# Reshaping a nanobody against a putative conjugative transposon protein

Our starting design is a nanobody that lies across a mostly helical surface, touching it with all three CDR loops and part of its framework. That surface belongs to our target, a putative conjugative transposon protein from the Terrabacteria group. Every structure and outcome here is computed, and none is measured.

The target, possibly one domain of the protein: MRRYLFDEHTIIANKTLAKEIGLNEALILQQINYWIEINKKTGKNFYEGRYWAYNSIRSWRENDFDYMSLDTVKRTFVKLEKQGYLISGNFNKDPRDKTKWYTIDEEKLFELYEKI

The starting nanobody: QVQLQESGGGLVQPGGSLRLSCAASGLISSIVAMGWFRQAPGKEREFVAMILSRNGRTDYADSVKGRFTISRDNGKNTVYLQMDSLKPEDTAVYYCAAIINTGSIGGFVRLENSWGQGTQVTVSS

Folding the sequences together gives this model.
């Protein structure tokens, strides 16, 4: 079966954001925003006044970022956290489970857009 | 605009089953997910189940996991909620919902709910 360049699911990046914070960073942040906005509509994952997205790094890679290596996904999450665009938390029932929960610091992102 | 048409509600005994259906029409390409919410008398509307349009991933409220199953008709923009092992606590008006992409502002996706008219499900002896 023949496939053409646009026959499959395409990945769309915000060009302004990608220029400012990096392409992989923009893609990951956009996908987390997508899940956060869905959770806002369903009421799921609400803690400490915020809506969160929860997955292991492996699950993020397998389900959302299979076009990146596992190491690239891990490094990108760490970078976004260090830059302050992602906020991490732990709301796991088992205290031995160290899998991170993520949300977006929307104010920091708005401040970025104001200076551009 | 998205229009939602529900059917399948009714009266059933505890332990029984019902199947709800919801057909979507209009601006189908804007639908991100379809699902079901419910509202019991004197309570707020609560999430029950959803299915993503793109990849068919499902999610459920804890109170219905293992008893309810959401599914979709291939290519018809119709979703179903199979409700098994019904309890009196499941009595509510069930609303079909579509989560609609209304565009983006400042790099953030904007989503809104579109609602059906609701169908009554009553579980009683």
């Amino acid at each position: 079966m023949r496939r053409y360049l646009f026959d499959e699911h395409t990945i769309i990046a915000n060009k302004t954001l990608a220029k400012e914070i990096g392409l992989n960073e923009a893609l990951i942040l956009q996908q987390i925003n997508y899940w956060i906005e869905i959770n806002k509509k369903t009421g799921k994952n609400f803690y400490e006044g915020r809506y969160w997205a929860y997955n292991s790094i492996r699950s993020w890679r397998e389900n959302d970022f299979d076009y990146m290596s596992l190491d690239t996904v891990k490094r990108t999450f760490v970078k976004l956290e260090k830059q302050g665009y992602l906020i991490s938390g732990n709301f796991n029932k088992d205290p031995r489970d160290k899998t991170k929960w993520y949300t977006i610091d929307e104010e920091k992102l708005f401040e970025l857009y104001e200076k551009i | 605009q998205v229009q939602l048409q529900e059917s399948g509600g009714g009266l059933v005994q505890p332990g029984g089953s019902l199947r709800l259906s919801c057909a979507a029409s209009g601006l189908i390409s804007s639908i991100v997910a379809m699902g079901w919410f419910r509202q019991a008398p004197g309570k707020e509307r609560e999430f029950v189940a959803m299915i993503l349009s793109r990849n068919g991933r499902t999610d459920y409220a804890d109170s219905v996991k293992g008893r309810f199953t959401i599914s979709r008709d291939n290519g018809k923009n119709t979703v179903y909620l199979q409700m098994d092992s019904l309890k009196p606590e499941d009595t509510a008006v069930y609303y079909c919902a579509a989560i609609i992409n209304t565009g983006s502002i400042g790099g953030f996706v904007r989503l809104e709910n579109s609602w059906g008219q609701g169908t009554q499900v009553t579980v009683s002896s």

Numbering is sequential along each chain. The binder's Val32, Met50 and Leu52 cover a hydrophobic patch formed by the target's Tyr34, Trp35 and Ile38. CDR3 runs along target Asn33, Glu37 and Lys41, while binder Asp59 pairs with target Lys44. Each round makes replacements in the current lead, the best nanobody so far.

## Round 1: Arg57 to Tyr, Asn113 to Asp

Arg57 in CDR2 rests against target Trp35, and Asn113 in CDR3 against target Lys41. If both were replaced, binding would probably be compromised. The variant cannot be placed reliably, so we cannot tell which replacement is responsible. We keep the starting design.

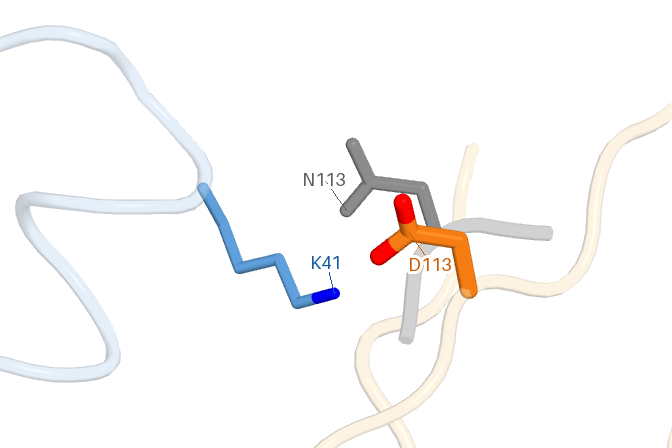
Asn113 to Asp beside target Lys41, with the old side chain gray, the new one orange and the target blue. In every panel, a dashed line is a polar contact in that particular model; the description keeps to bonds found in a majority of the models.

## Round 2: Arg54 to Ser, Asn55 to Asp

In CDR2, Arg54 leans on target His9, and Asn55 has no lasting contact. The verdict is probably a better binder, and it becomes the current lead. Ser54 gives up that steady contact, and Asp55 only grazes target Asn63. These contacts explain little, though a less positive loop may suit a lysine-rich target.

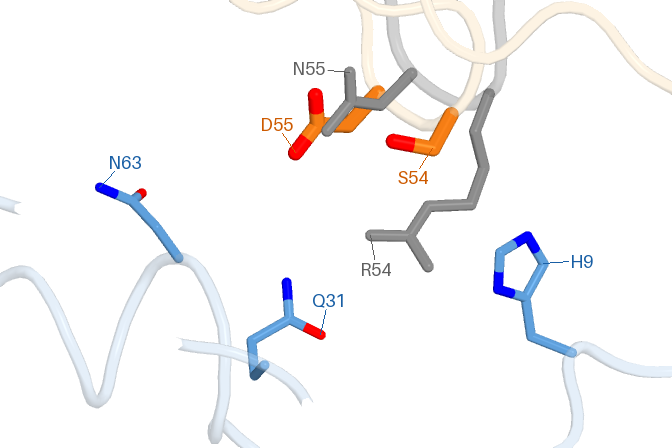
Arg54 to Ser and Asn55 to Asp, with target His9, Gln31 and Asn63.

## Round 3: Gly107 to Gln, Asn113 to Asp

In CDR3, Gly107 brushes target Asn14 and Gln30, while Asn113 hydrogen-bonds to the backbone of target Lys41. This change seems to hurt predicted binding badly, and no dependable pose emerges. Glutamine may crowd a tight spot, and aspartate lacks asparagine's side-chain hydrogen-bond donor. Either could matter.

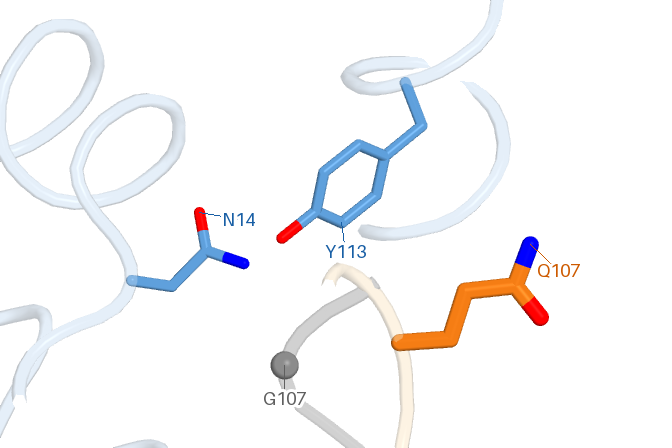
Gly107 to Gln, overlaid on the earlier pose, with target Asn14 and Tyr113.

## Round 4: Asp55 to Glu, Asp59 to Gly

In CDR2, Asp55 skims target Asn63, and Asp59 forms the salt bridge with target Lys44. With both replacements in place, predicted binding falls. Neither new residue holds a contact, and binder Tyr60 loses its backbone hydrogen bond to Lys44. Releasing that lysine is the likelier cause, although it isn't tested alone.

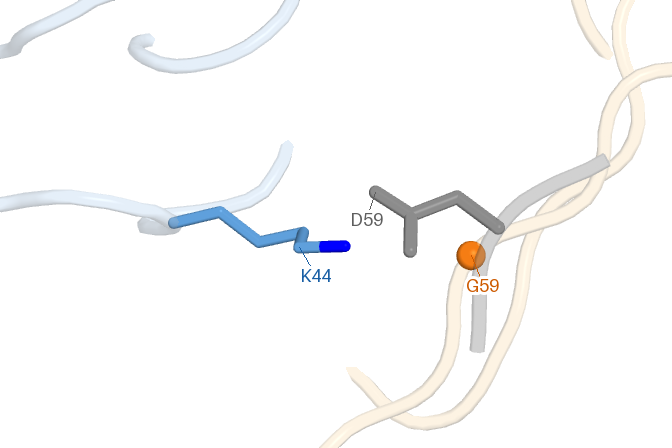
Asp59 to Gly beside target Lys44.

## Round 5: Arg57 to Gln, Asp59 to Ser

In the current lead, Arg57 touches target Trp35 and Asn63 and pairs with Asp64, while Asp59 holds target Lys44. If these replacements were made, binding would probably be severely compromised. The variant's position is uncertain, plausibly because two salt bridges disappear together.

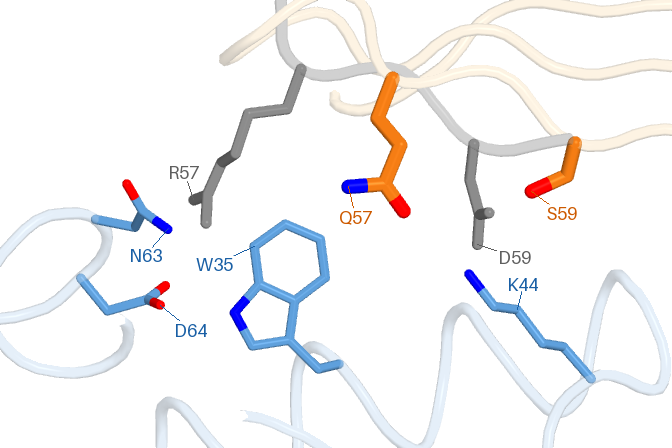
Arg57 to Gln and Asp59 to Ser, with target Trp35, Lys44, Asn63 and Asp64.

## Round 6: Leu111 to Pro

Leu111 in CDR3 nestles among target Glu37, Ile38 and Lys41, with a backbone hydrogen bond to the lysine. Proline gives what is probably a far worse binder, with no trustworthy pose. It shortens the hydrophobic reach and removes the backbone NH, so it may disturb both packing and hydrogen bonding.

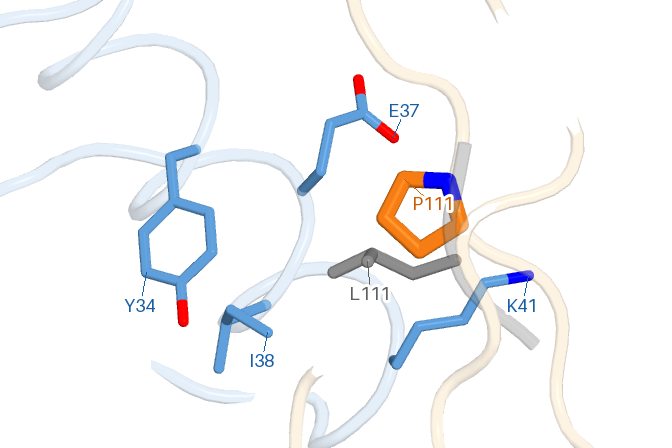
Leu111 to Pro, with target Tyr34, Glu37, Ile38 and Lys41.

## Round 7: Met50 to Asn, Arg57 to Asn

In CDR2, Met50 meets target Ile38, and Arg57 meets target Trp35, Asn63 and Asp64. The change seems to do little to predicted binding, so the current lead stays. Asn50 just reaches target Thr42, and Asn57 holds nothing steadily. Arg57 therefore looks dispensable, which points suspicion at losing Asp59 in round 5.

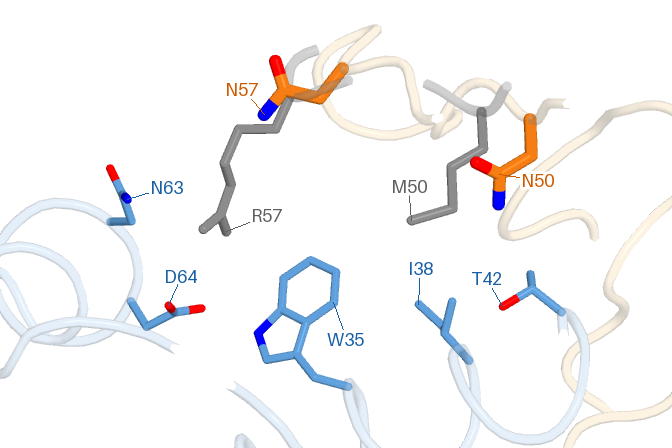
Met50 to Asn and Arg57 to Asn, with target Trp35, Ile38, Thr42, Asn63 and Asp64.

## Round 8: Gly107 to Lys

Here Gly107, lightly touching target Asn14 and Gln30, is replaced alone. With lysine in place, predicted binding falls. Lys107 finds no stable partner, and binder Val109 loses contact with target Tyr34. The loop may need glycine's small size or backbone freedom.

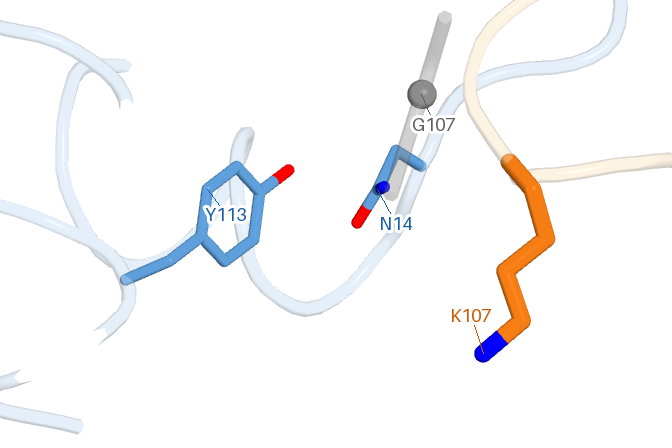
Gly107 to Lys, with target Asn14 and Tyr113.

## Round 9: Gly106 to Leu

Next door, Gly106 makes a backbone hydrogen bond to target Tyr113. If it became leucine, binding would probably improve, and we carry this forward. Leu106 lies against target Thr16, Tyr113 and Ile116, and binder Ile105 now meets that tyrosine too. The gain likely comes from burying more nonpolar surface.

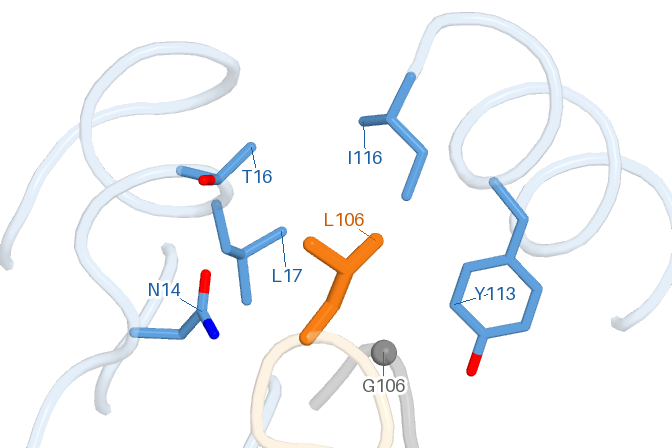
Gly106 to Leu, with target Asn14, Thr16, Leu17, Tyr113 and Ile116.

## Round 10: Ile105 to Asn, Asn113 to Met

Ile105 sits against target Tyr113, and the binder's Asn113 bonds to the backbone of target Lys41. This pair probably makes a worse binder. Asn105 leaves the tyrosine, and Met113 touches Lys41 without the hydrogen bond. Binder Phe108 gains target Glu106, but binder Leu106 and Phe37 both lose contacts. Either replacement could be loosening the fit.

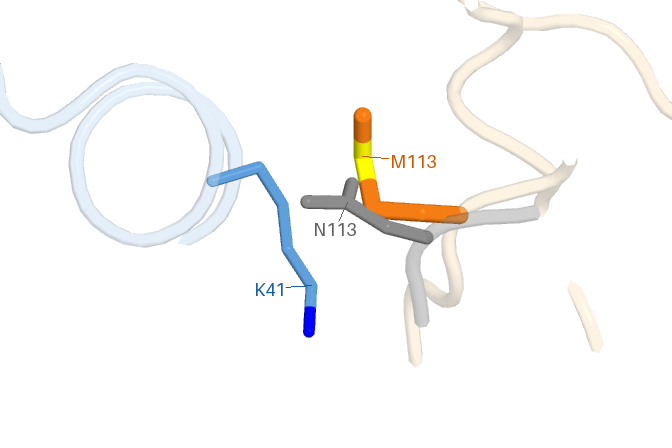
Asn113 to Met beside target Lys41.

## Round 11: Ile100 to Val

Ile100 in CDR3 has no persistent contact with the target. Trimming it to valine seems to do nothing to predicted binding, and we keep isoleucine. Valine makes no contact either, so the missing carbon presumably matters little.

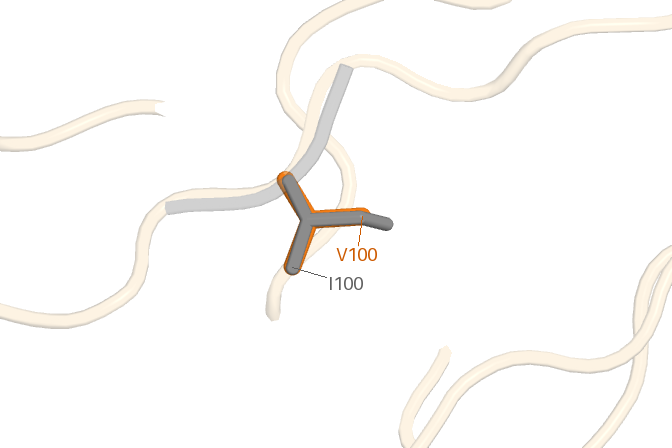
Ile100 to Val, with no target residue close enough to draw.

## Round 12: Thr102 to Ile, Ser104 to Ile

Neither of these CDR3 residues steadily engages the target. With two isoleucines in place, predicted binding falls sharply. They add no contacts, while binder Ile105 loses target Tyr113 and binder Leu106 loses target Thr16 and Ile116. That suggests an indirect effect on loop shape.

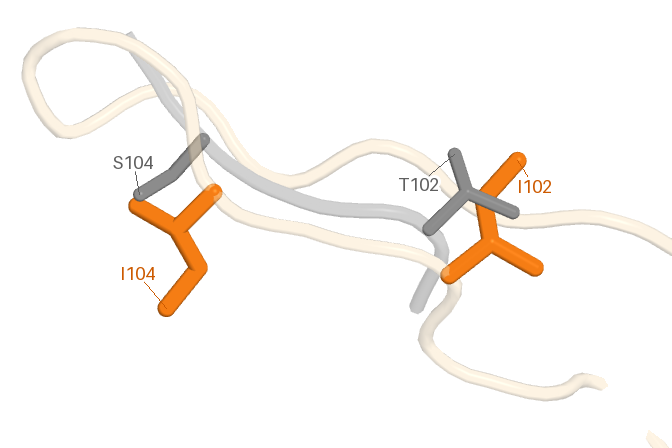
Thr102 to Ile and Ser104 to Ile, with no target residue nearby.

## Round 13: Gly107 to Leu, Leu111 to His

Gly107 skirts target Asn14 and Gln30, and Leu111 sits against target Glu37, Ile38 and Lys41. If both were replaced, binding would probably suffer greatly. No convincing pose is found. Bulk at 107 and polarity at 111 are both plausible causes.

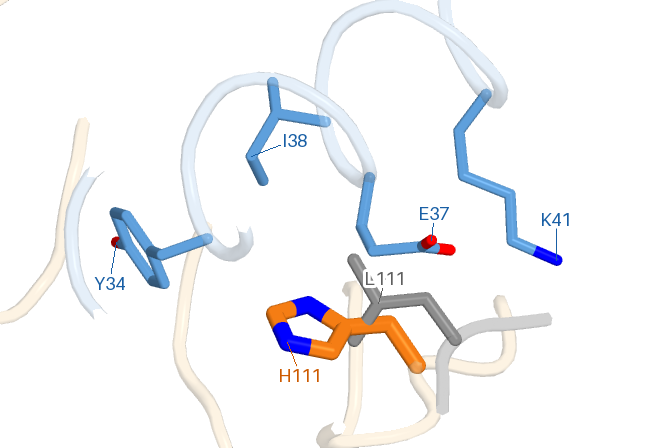
Leu111 to His, with target Tyr34, Glu37, Ile38 and Lys41.

## Round 14: Asn101 to Pro, Thr102 to Ile

Asn101 and Thr102 in CDR3 both lack a regular target partner. The result is probably a better binder, and becomes the current lead. The new residues stay off the target, but contacts shift further along. Binder Leu111 leaves target Lys41 and moves its backbone hydrogen bond to target Glu37, which binder Val109 releases. Binder Glu112 gains a salt bridge with Lys41.

Proline may set the loop in a useful shape, though neither replacement is isolated. Since Ile102 also appears in round 12, that loss may reflect Ile104 or the combination.

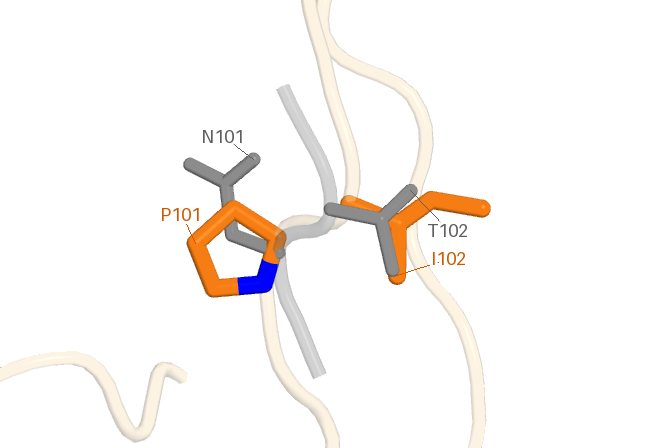
Asn101 to Pro and Thr102 to Ile, with no target residue in range.

## Round 15: Ile105 to Met, Leu106 to Tyr

Ile105 touches target Tyr113, and Leu106 now meets target Thr16, Leu112 and Tyr113. With both replaced, predicted binding stays about level, and the current lead stands. Met105 keeps its predecessor's contact. Tyr106 reaches target Asn14, Thr16, Tyr113 and Ile116, hydrogen-bonding to the Ile116 backbone. This patch apparently accepts several large, mostly nonpolar side chains.

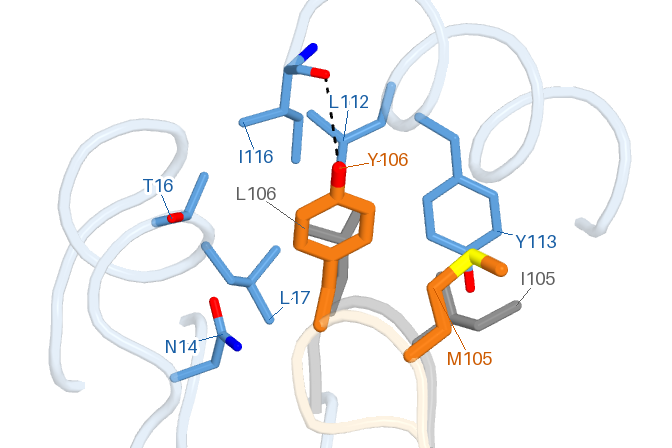
Ile105 to Met and Leu106 to Tyr, with target Asn14, Thr16, Leu112, Tyr113 and Ile116.

## Round 16: Leu106 to Pro

We start again from Leu106 against target Thr16, Leu112 and Tyr113. If it became proline, binding would probably be much weaker. Pro106 and Ile105 both disengage, and binder Asn113 loses its hydrogen bond, although binder Leu111 regains target Lys41. Proline is likely too short and constrained for this patch.

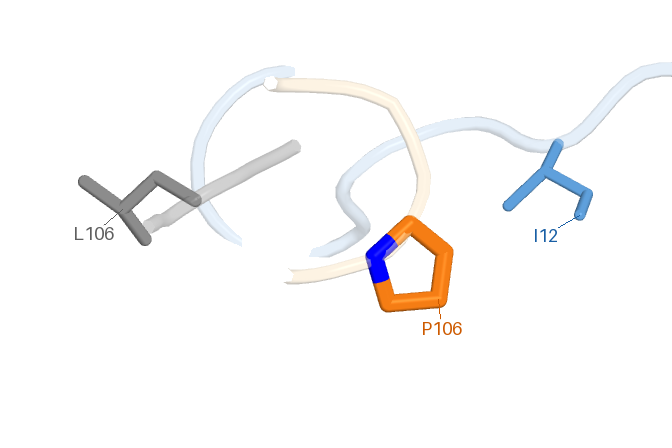
Leu106 to Pro, with the earlier binder overlaid on the new pose, near target Ile12.

## Round 17: Ser54 to Arg

Ser54 in CDR2 now faintly contacts target His9. Restoring arginine seems to leave predicted binding unchanged, so serine stays. Arg54 settles against His9 again without evident benefit, hinting that round 2 owed more to Asp55.

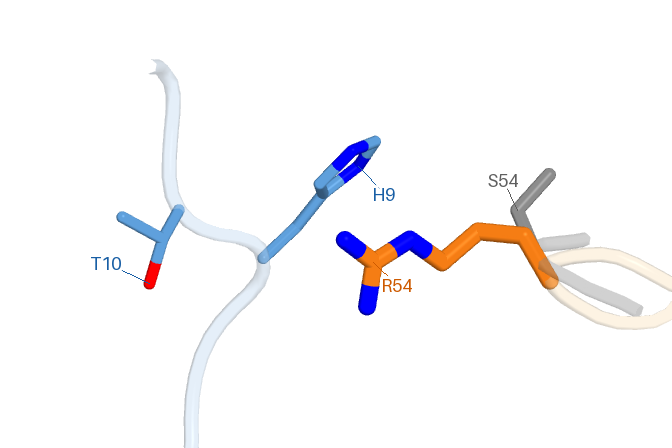
Ser54 to Arg, with target His9 and Thr10.

## The resulting design

The best design comes from round 14. It carries Arg54 to Ser, Asn55 to Asp, Asn101 to Pro, Thr102 to Ile and Gly106 to Leu. It is predicted to bind far better than the start, with a confidently modelled interface.

Its sequence: QVQLQESGGGLVQPGGSLRLSCAASGLISSIVAMGWFRQAPGKEREFVAMILSSDGRTDYADSVKGRFTISRDNGKNTVYLQMDSLKPEDTAVYYCAAIIPIGSILGFVRLENSWGQGTQVTVSS

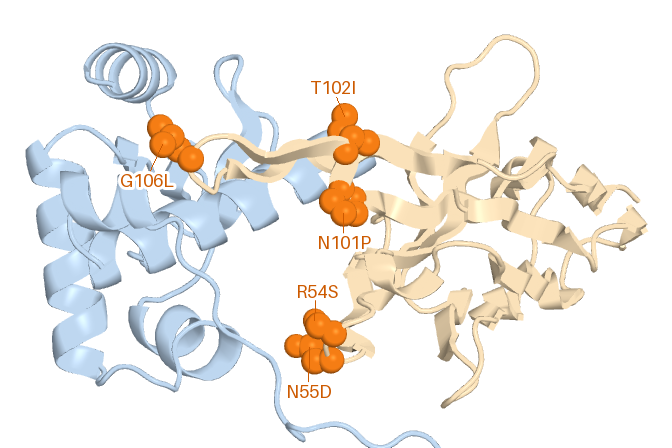
The final complex, with the target pale blue, the binder pale orange and the replaced side chains as orange spheres.

## What this target wants

The predictions favor hydrophobic cover in two places. Binder Val32, Leu52, Val109 and Leu111 gather around target Tyr34, Trp35 and Ile38. Large, mostly nonpolar residues at binder 105 and 106 cover the area around target Tyr113, beside binder Phe108, which reaches target Leu17, Leu29 and Leu109. Of these binder positions, only 105, 106 and 111 are tested here.

They also favor partners for the target's lysines: binder Asp59 and the Tyr60 backbone for Lys44, and binder Glu112 and Asn113 for Lys41. Pro101 with Ile102 appears to support CDR3 indirectly, while binder positions 50, 54, 57 and 100 tolerate some change.

In the binder, the predictions argue against adding a side chain at Gly107, putting proline at 106 or 111, and placing isoleucines at both 102 and 104. On the less certain evidence of paired replacements, they also discourage polar residues at 105 or 111 and giving up Asp59 or Asn113.